Designing a minibinder against a TPR repeat protein

A tryptophan, touched by both the first and second helices of the starting binder, lay at the heart of this site on a TPR repeat-containing protein from Nitratireductor pacificus. Every structure here was modeled, and every verdict on binding was predicted from those models rather than measured.

Target sequence: MMHEELKPTEQAAFDRANRGIELGVDAKHAQSLEEWRAATEIVGSGDVREDLAQWVKSGYGAALYDTGAYAEAIEIALETLQWSEAQRSVLSLLTVARSQLALGYTDAAKPYLQKIHERIGADIYEQFEDDKHATIRSAL

Starting binder: MKSIRAKIKNYALQIAPFYKKVGSEAREQLLKIMKKIVRKVLPEAEDEDIEELIKEVLEEAEQ

A model of the two together, with the target as the first chain:
Amino acid sequence: MMHEELKPTEQAAFDRANRGIELGVDAKHAQSLEEWRAATEIVGSGDVREDLAQWVKSGYGAALYDTGAYAEAIEIALETLQWSEAQRSVLSLLTVARSQLALGYTDAAKPYLQKIHERIGADIYEQFEDDKHATIRSAL
Amino acid sequence: MKSIRAKIKNYALQIAPFYKKVGSEAREQLLKIMKKIVRKVLPEAEDEDIEELIKEVLEEAEQ
Repeated sequence: MMHEELKPTEQAAFDRANRGIELGVDAKHAQSLEEWRAATEIVGSGDVREDLAQWVKSGYGAALYDTGAYAEAIEIALETLQWSEAQRSVLSLLTVARSQLALGYTDAAKPYLQKIHERIGADIYEQFEDDKHATIRSAL
Repeated sequence: MKSIRAKIKNYALQIAPFYKKVGSEAREQLLKIMKKIVRKVLPEAEDEDIEELIKEVLEEAEQ
């Protein structure tokens, strides 16, 4: 299948996002977040493919979660939720639910946990730390 | 501690939505990142096994 290559502005944001992923793998979450933030600024300021813009923002939300910026992570992930679900991805749902549980907002997290479970079933437990599993079972 | 597959699947969830929609050069760059991720968690794996695992987890992330 042939798709168009990225324009220079799109490539710049894509490169930053990729560095964000690599830094996140190395648990360098603050540095990862700065790369994701830069990518988000690029896609917000230029004419770029909407799918790239949504993808970059969804990763930025996850990076915010990884640094403990839970309220911001929720805000950003809610903005990409519809796009993420249209791609059949639970990434934005996970960011919202994880951040809400980290803030102690268990009731607010329940509808998101239910949606994740509808999509991936028992695999939901692999996506959360063990100390969240009892809460997840109660919500489902 | 998450299983090795669960760690790889997390990154597949992040990468897969865009992976299907990009041209060959950008797709190759994303595969290169996935290979780095898998190599970090499975340092002894053969390249063929790594590529098969990446294919599996990206296909599963689409479902």

That tryptophan, Trp55, shared the site with the target's nonpolar Phe14, Ile21, Val25, Trp36 and Leu91 and its acidic Asp123 and Glu126. Each trial made one or more swaps in the template, meaning the best version of the 63-residue binder so far.

Trial 1. Valine in place of Glu62 was predicted to be advantageous and entered the template. In the third helix, the glutamate had only grazed target Arg88 and Arg119, and valine sat just as loosely by target Gln87 and Arg88. These contacts did not explain the gain.

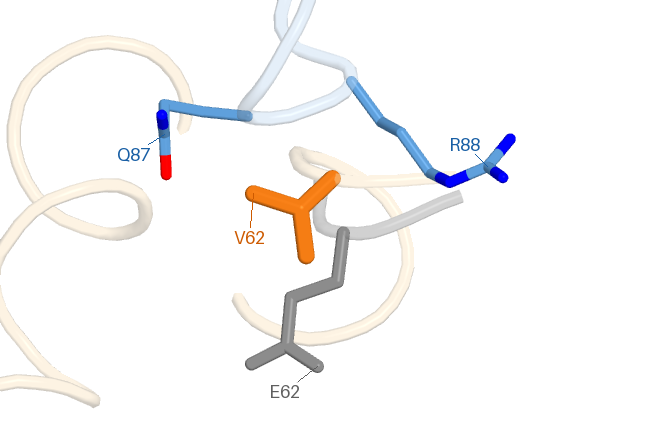
Valine (orange) in place of Glu62 (gray), near target Gln87 and Arg88 (blue). Only one of the repeated predictions is pictured each time, with dashes for its possible hydrogen bonds; the text counts only contacts that most of the models share.

Trial 2. Glutamine in place of Asn10, leucine in place of Lys21 and arginine in place of Gln63 were together predicted to be advantageous, and all were kept. In the first helix, Leu21 gave up a hydrogen bond to target Gln87 but retained backbone bonds to target His3 and Arg49 and packing against Asp51. Binder Lys20 took up contact with that glutamine, perhaps compensating. Position 10 lost its bond to target Arg98, and the terminal residue stayed peripheral. No single swap could be credited.

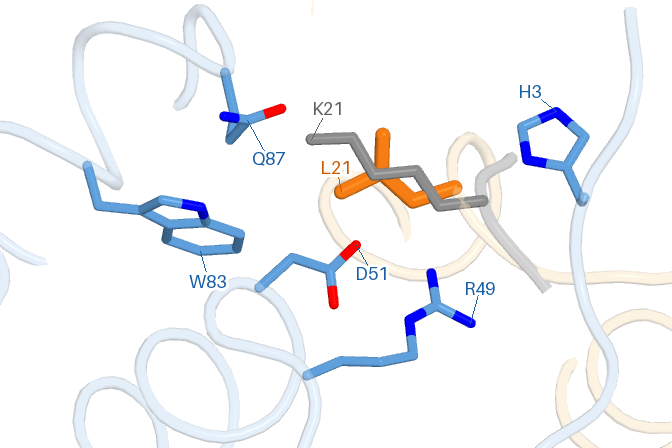
Leucine in place of Lys21, with target His3, Arg49, Asp51 and Gln87.

Trial 3. Glutamate in place of Arg27 was predicted to be damaging. This second-helix position lost a faint touch on target His3, while binder Gln14 and Ile33 slipped off target Leu91 and Glu22, respectively. The cost may have been indirect.

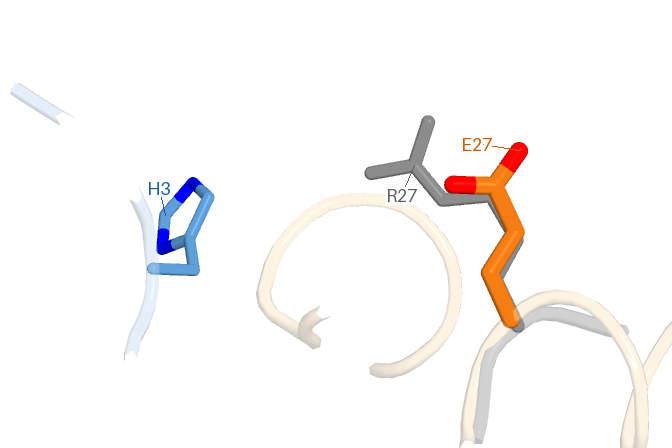
Glutamate in place of Arg27, with target His3.

Trial 4. For valine in place of Ile15, lysine in place of Leu21 and glutamine in place of Arg63, the predicted effect was damaging. The shorter Val15 in the first helix scarcely reached target Ile21. Lys21 recovered its bond to target Gln87 as binder Lys20 lost hold there. Either loss could have mattered.

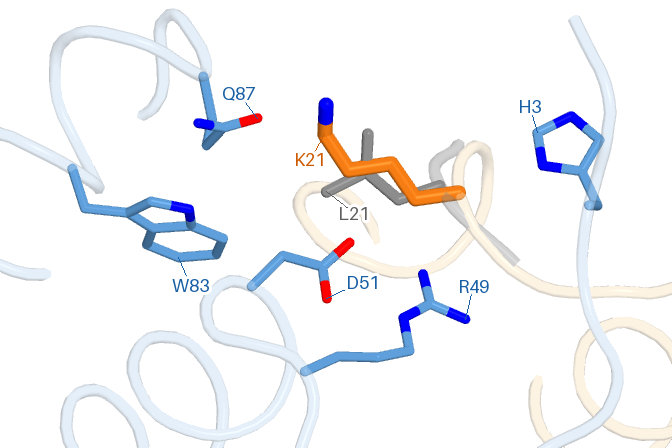
Lysine in place of Leu21, with target His3, Arg49 and Gln87.

Trial 5. Asparagine in place of Ala6, isoleucine in place of Lys9 and valine in place of Leu30 were predicted to be severely damaging. Although Asn6 bonded to the backbone of target Glu126, uncharged Ile9 could not maintain the first helix's salt bridges to target Asp123 and Glu126. In the second helix, Val30 still met target Phe14 but fell short of Trp55. Lost charge pairing and thinner packing were both plausible causes.

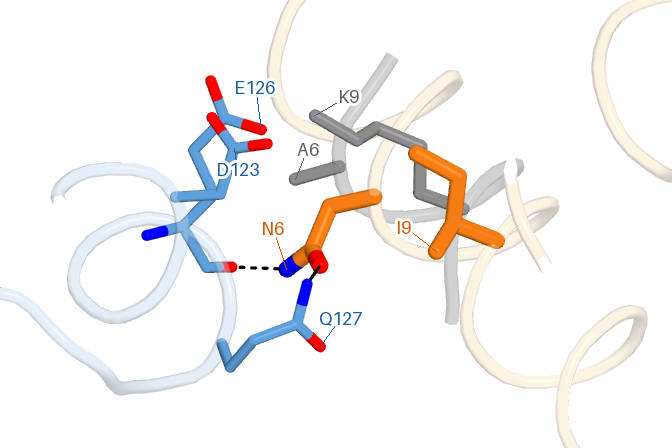
Asparagine in place of Ala6 and isoleucine in place of Lys9, with target Asp123, Glu126 and Gln127.

Trial 6. Valine in place of Ile37 was predicted to be tolerated, leaving the template unchanged. The smaller side chain loosened the second helix's contact with target Val25, apparently at little cost.

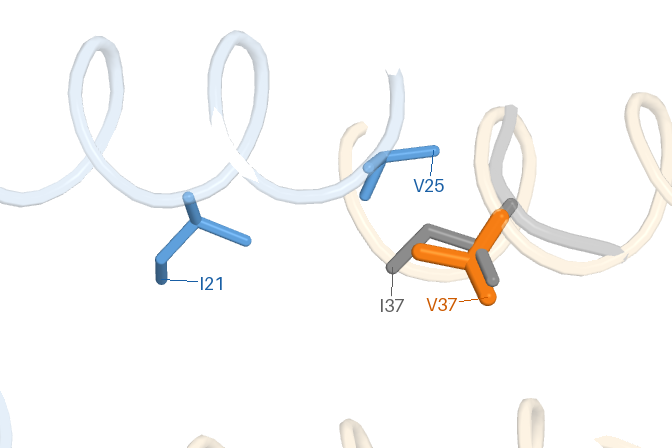
Valine in place of Ile37, with target Ile21 and Val25.

Trial 7. Glutamate in place of Tyr11, proline in place of Gln14 and glutamine in place of Lys20 made a combination predicted to be damaging. Glu11 still rested on target Val25, but Pro14 lost the packing against target Trp36 and Leu91, and Gln20 let go of target Gln87. Proline, which lacks a backbone amide hydrogen, may also have strained the first helix.

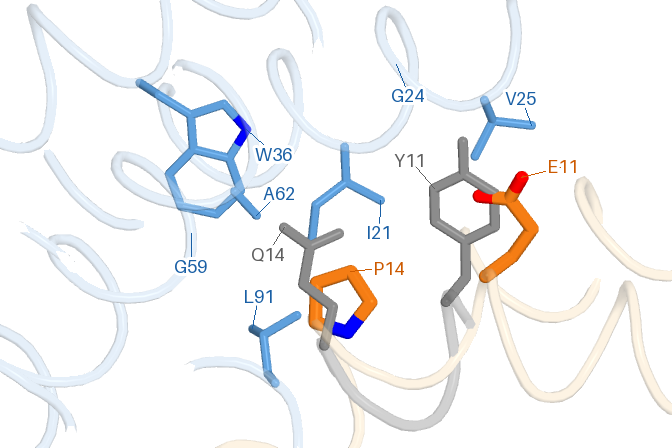
Proline in place of Gln14 and glutamate in place of Tyr11, with target Val25, Trp36 and Leu91.

Trial 8. With methionine in place of Leu21, glycine in place of Leu30 and threonine in place of Val62, the change was predicted to be severely damaging. Met21 lost the backbone bond to target His3, while Thr62 remained marginal. Gly30 had no side chain to cover target Phe14 and Trp55, and glycine tends to destabilize helices, making it the likeliest culprit, though it was not tested alone.

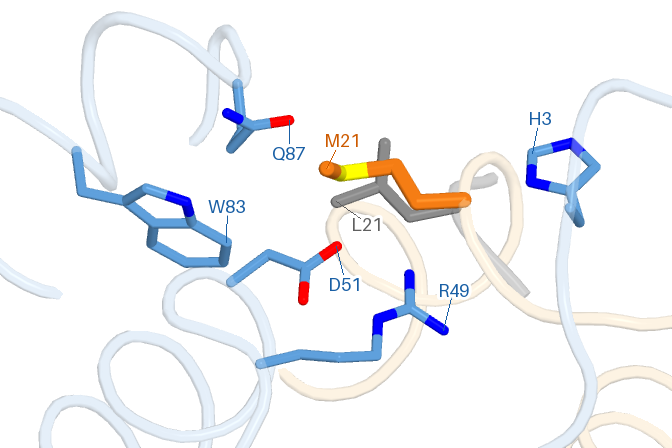
Methionine in place of Leu21, with target His3, Arg49 and Asp51.

Trial 9. Glycine in place of Ala6, glutamine in place of Lys9 and leucine in place of Ile15 were predicted to be damaging. Gly6 traded packing on target Glu126 for a backbone bond to target Gln127. Gln9 replaced salt bridges with hydrogen bonds to target Asp123 and Gln127. Leu15 only brushed target Ile21, suggesting that isoleucine's shape mattered as well as its size.

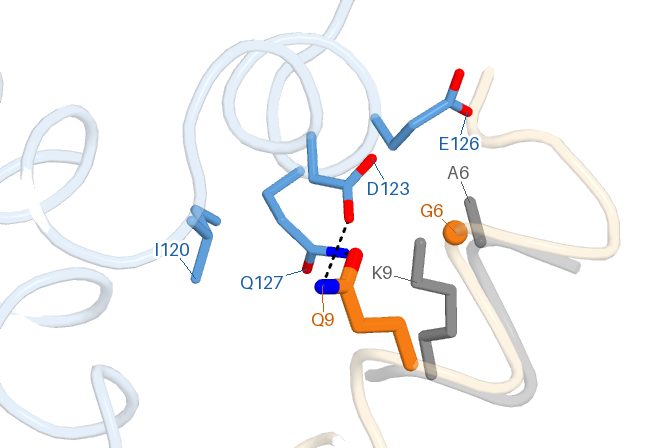
Glutamine in place of Lys9 and glycine in place of Ala6, with target Asp123, Glu126 and Gln127.

Trial 10. Isoleucine in place of Arg5, isoleucine in place of Gln14 and glutamate in place of Gln29 were predicted to be advantageous, giving a new template. Ile14 kept its hold on target Trp36, Trp55 and Leu91 and added Ile21, while binder Tyr11 settled against target Ile21 and Gly24. A better match to this nonpolar patch probably outweighed binder Lys9's lost salt bridge to target Asp123. Loop position 5 made no lasting contact before or after, and second-helix Glu29 retained the glutamine's partners.

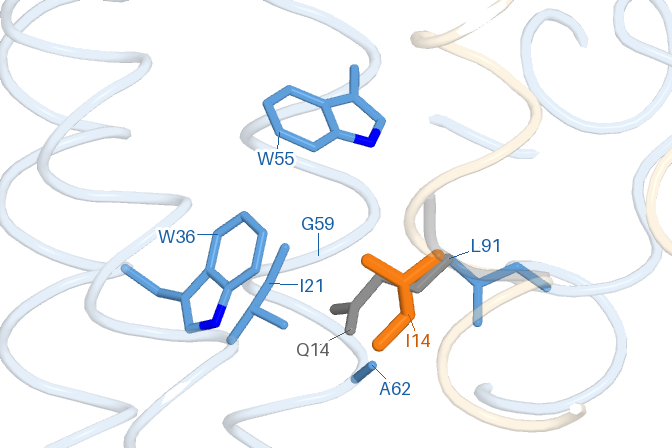
Isoleucine in place of Gln14, with target Ile21, Trp36, Trp55 and Leu91.

Trial 11. Valine in place of Ile33 was predicted to be tolerated but was not adopted. This second-helix position stayed against target Asn18 and exchanged target Glu22 for Ile21, seemingly an even trade.

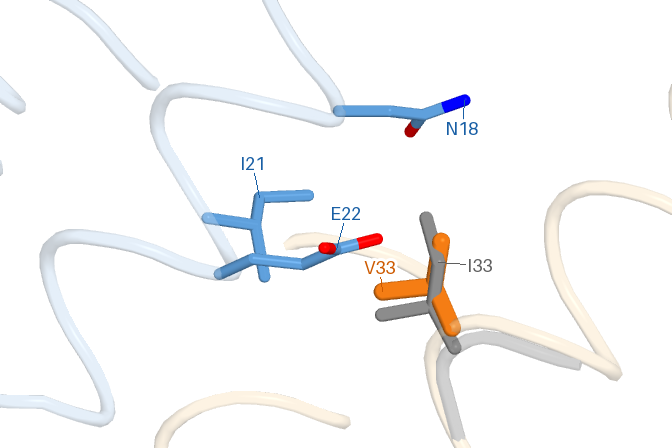
Valine in place of Ile33, with target Asn18, Ile21 and Glu22.

Trial 12. Proline in place of Lys9, tyrosine in place of Phe18 and leucine in place of Arg27 were jointly predicted to be damaging. Pro9 erased the salt bridge to target Glu126 and may have distorted the first helix. Further along that helix, Tyr18 preserved packing against target Phe14, Asp51, Leu52 and Trp55, so any cost of its hydroxyl was unclear. Leu27 lost a light touch on target His3.

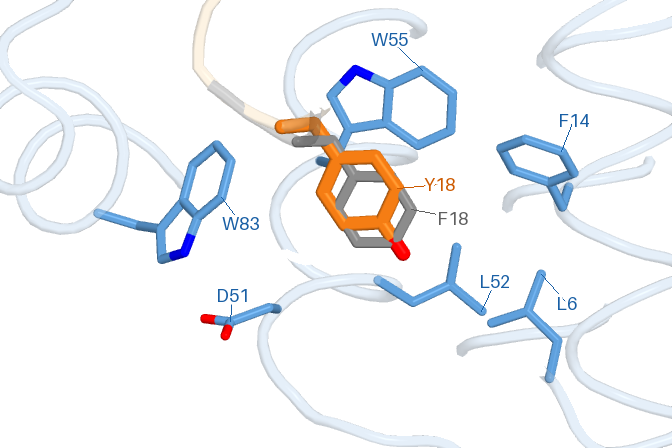
Tyrosine in place of Phe18, with target Phe14, Asp51, Leu52 and Trp55.

Trial 13. Glutamine in place of Lys20 was predicted to be tolerated, and the template stood. By now the lysine merely skimmed target His3, so there was probably little to lose. Glutamine lay loosely near target His3 and Gln87.

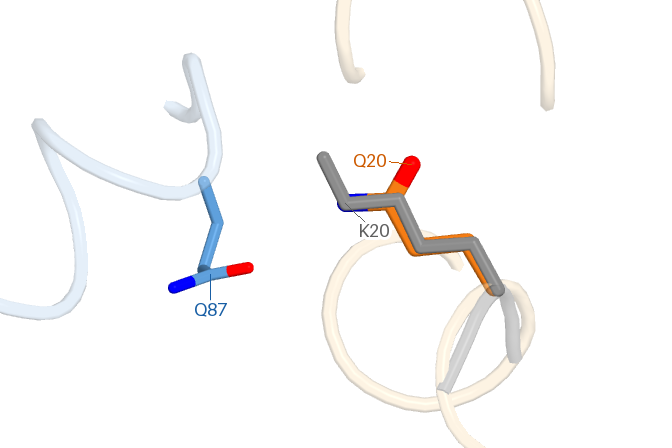
Glutamine in place of Lys20, with target Gln87.

Trial 14. For glutamine in place of Leu13, the prediction was neutral, and leucine stayed. Packing against target Val90 faded, but Pro17, also in the binder's first helix, gained contact with target Ser89, possibly offsetting the loss.

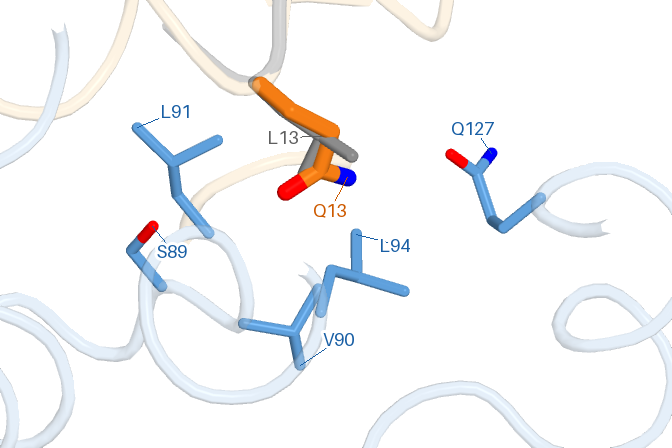
Glutamine in place of Leu13, with target Ser89, Val90 and Leu91.

Trial 15. Lysine in place of Glu25 was predicted to be tolerated and was not carried forward. It removed a like-charge encounter between the second helix and target Glu5, but also the packing there, and formed no salt bridge. The effects may have cancelled.

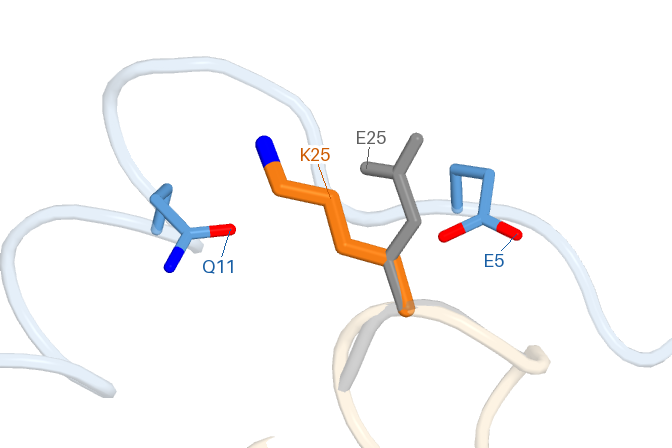
Lysine in place of Glu25, with target Glu5 and Gln11.

Trial 16. Glutamine in place of Glu29 was predicted to be neutral, so glutamate remained. Either residue bonded to target Gln11 and leaned on target Phe14, and removing the negative charge near target Asp15 brought no clear benefit. This reversal suggested that position 29 had contributed little in trial 10.

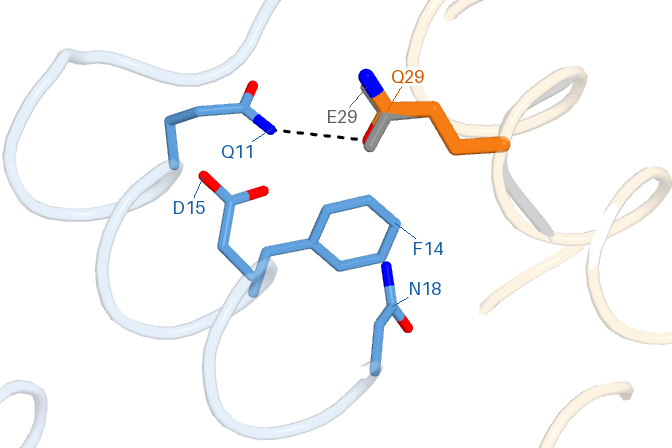
Glutamine in place of Glu29, with target Gln11, Phe14 and Asp15.

Trial 17. Methionine in place of Ile14, glutamine in place of Leu21 and tyrosine in place of Glu60 were predicted to be damaging. Met14 kept the same partners, and third-helix Tyr60 replaced a like-charge approach to target Asp123 with a hydrogen bond. Gln21 traded packing on target Asp51 for a bond to target Gln87. That trade or methionine's flexibility might have hurt, but the contacts gave no clear answer.

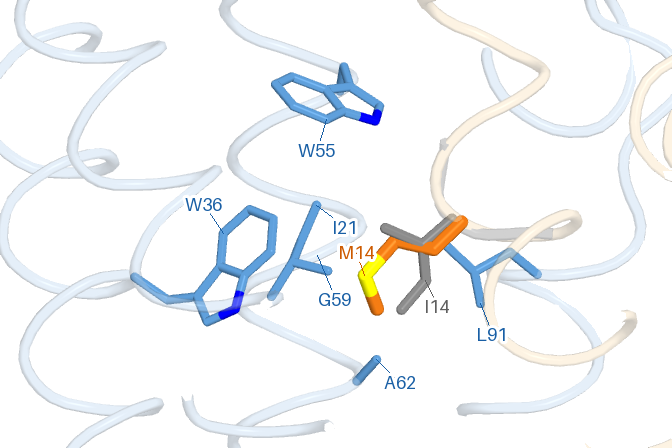
Methionine in place of Ile14, with target Ile21, Trp36, Trp55 and Leu91.

Trial 18. Arginine in place of Lys7, valine in place of Ile33 and lysine in place of Glu59 were predicted to be tolerated, without displacing the template. First-helix Arg7 lost a bond to the backbone of target Val25, which appeared dispensable. Val33 again shifted from target Glu22 to Ile21, and third-helix position 59 stayed out of the interface.

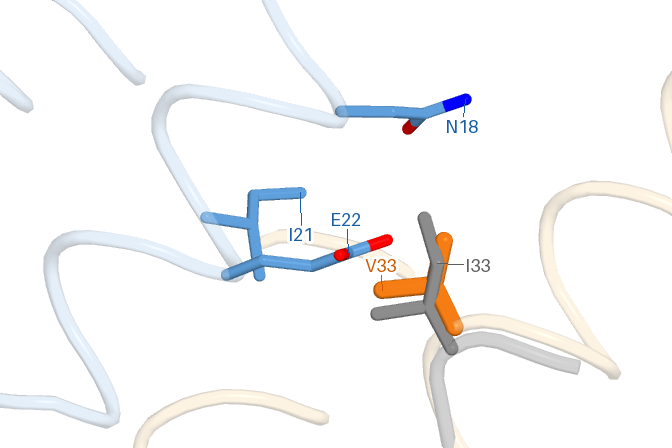
Valine in place of Ile33, with target Asn18, Ile21 and Glu22.

The best design was the template from trial 10, carrying Ile5, Gln10, Ile14, Leu21, Glu29, Val62 and Arg63. It was predicted to be far better than the start, with a confidently modeled interface.

Final binder: MKSIIAKIKQYALIIAPFYKLVGSEAREELLKIMKKIVRKVLPEAEDEDIEELIKEVLEEAVR

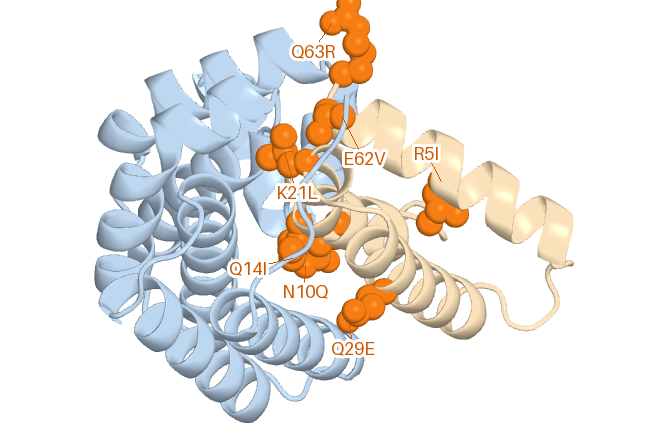
The final complex, with the target pale blue, the binder pale orange and side chains that differ from the start as orange spheres.

The predictions favored a binder whose first two helices presented a largely nonpolar face: Tyr11 over target Gly24 and Val25, Ile14 among target Ile21, Trp36 and Leu91, Ile15 against target Ile21, Phe18 on target Phe14 and Trp55, and Leu30 on target Phe14. Around that core, they favored a positive Lys9 facing target Glu126, leucine at binder position 21 and arginine at 27. Binder positions 13, 20, 25, 29, 33 and 37 each accepted an alternative. The changes to avoid were glutamate at 27 and, judging only from combined swaps, a smaller residue at 30, valine or leucine at 15, loss of the charge at 9, and proline at 9 or 14.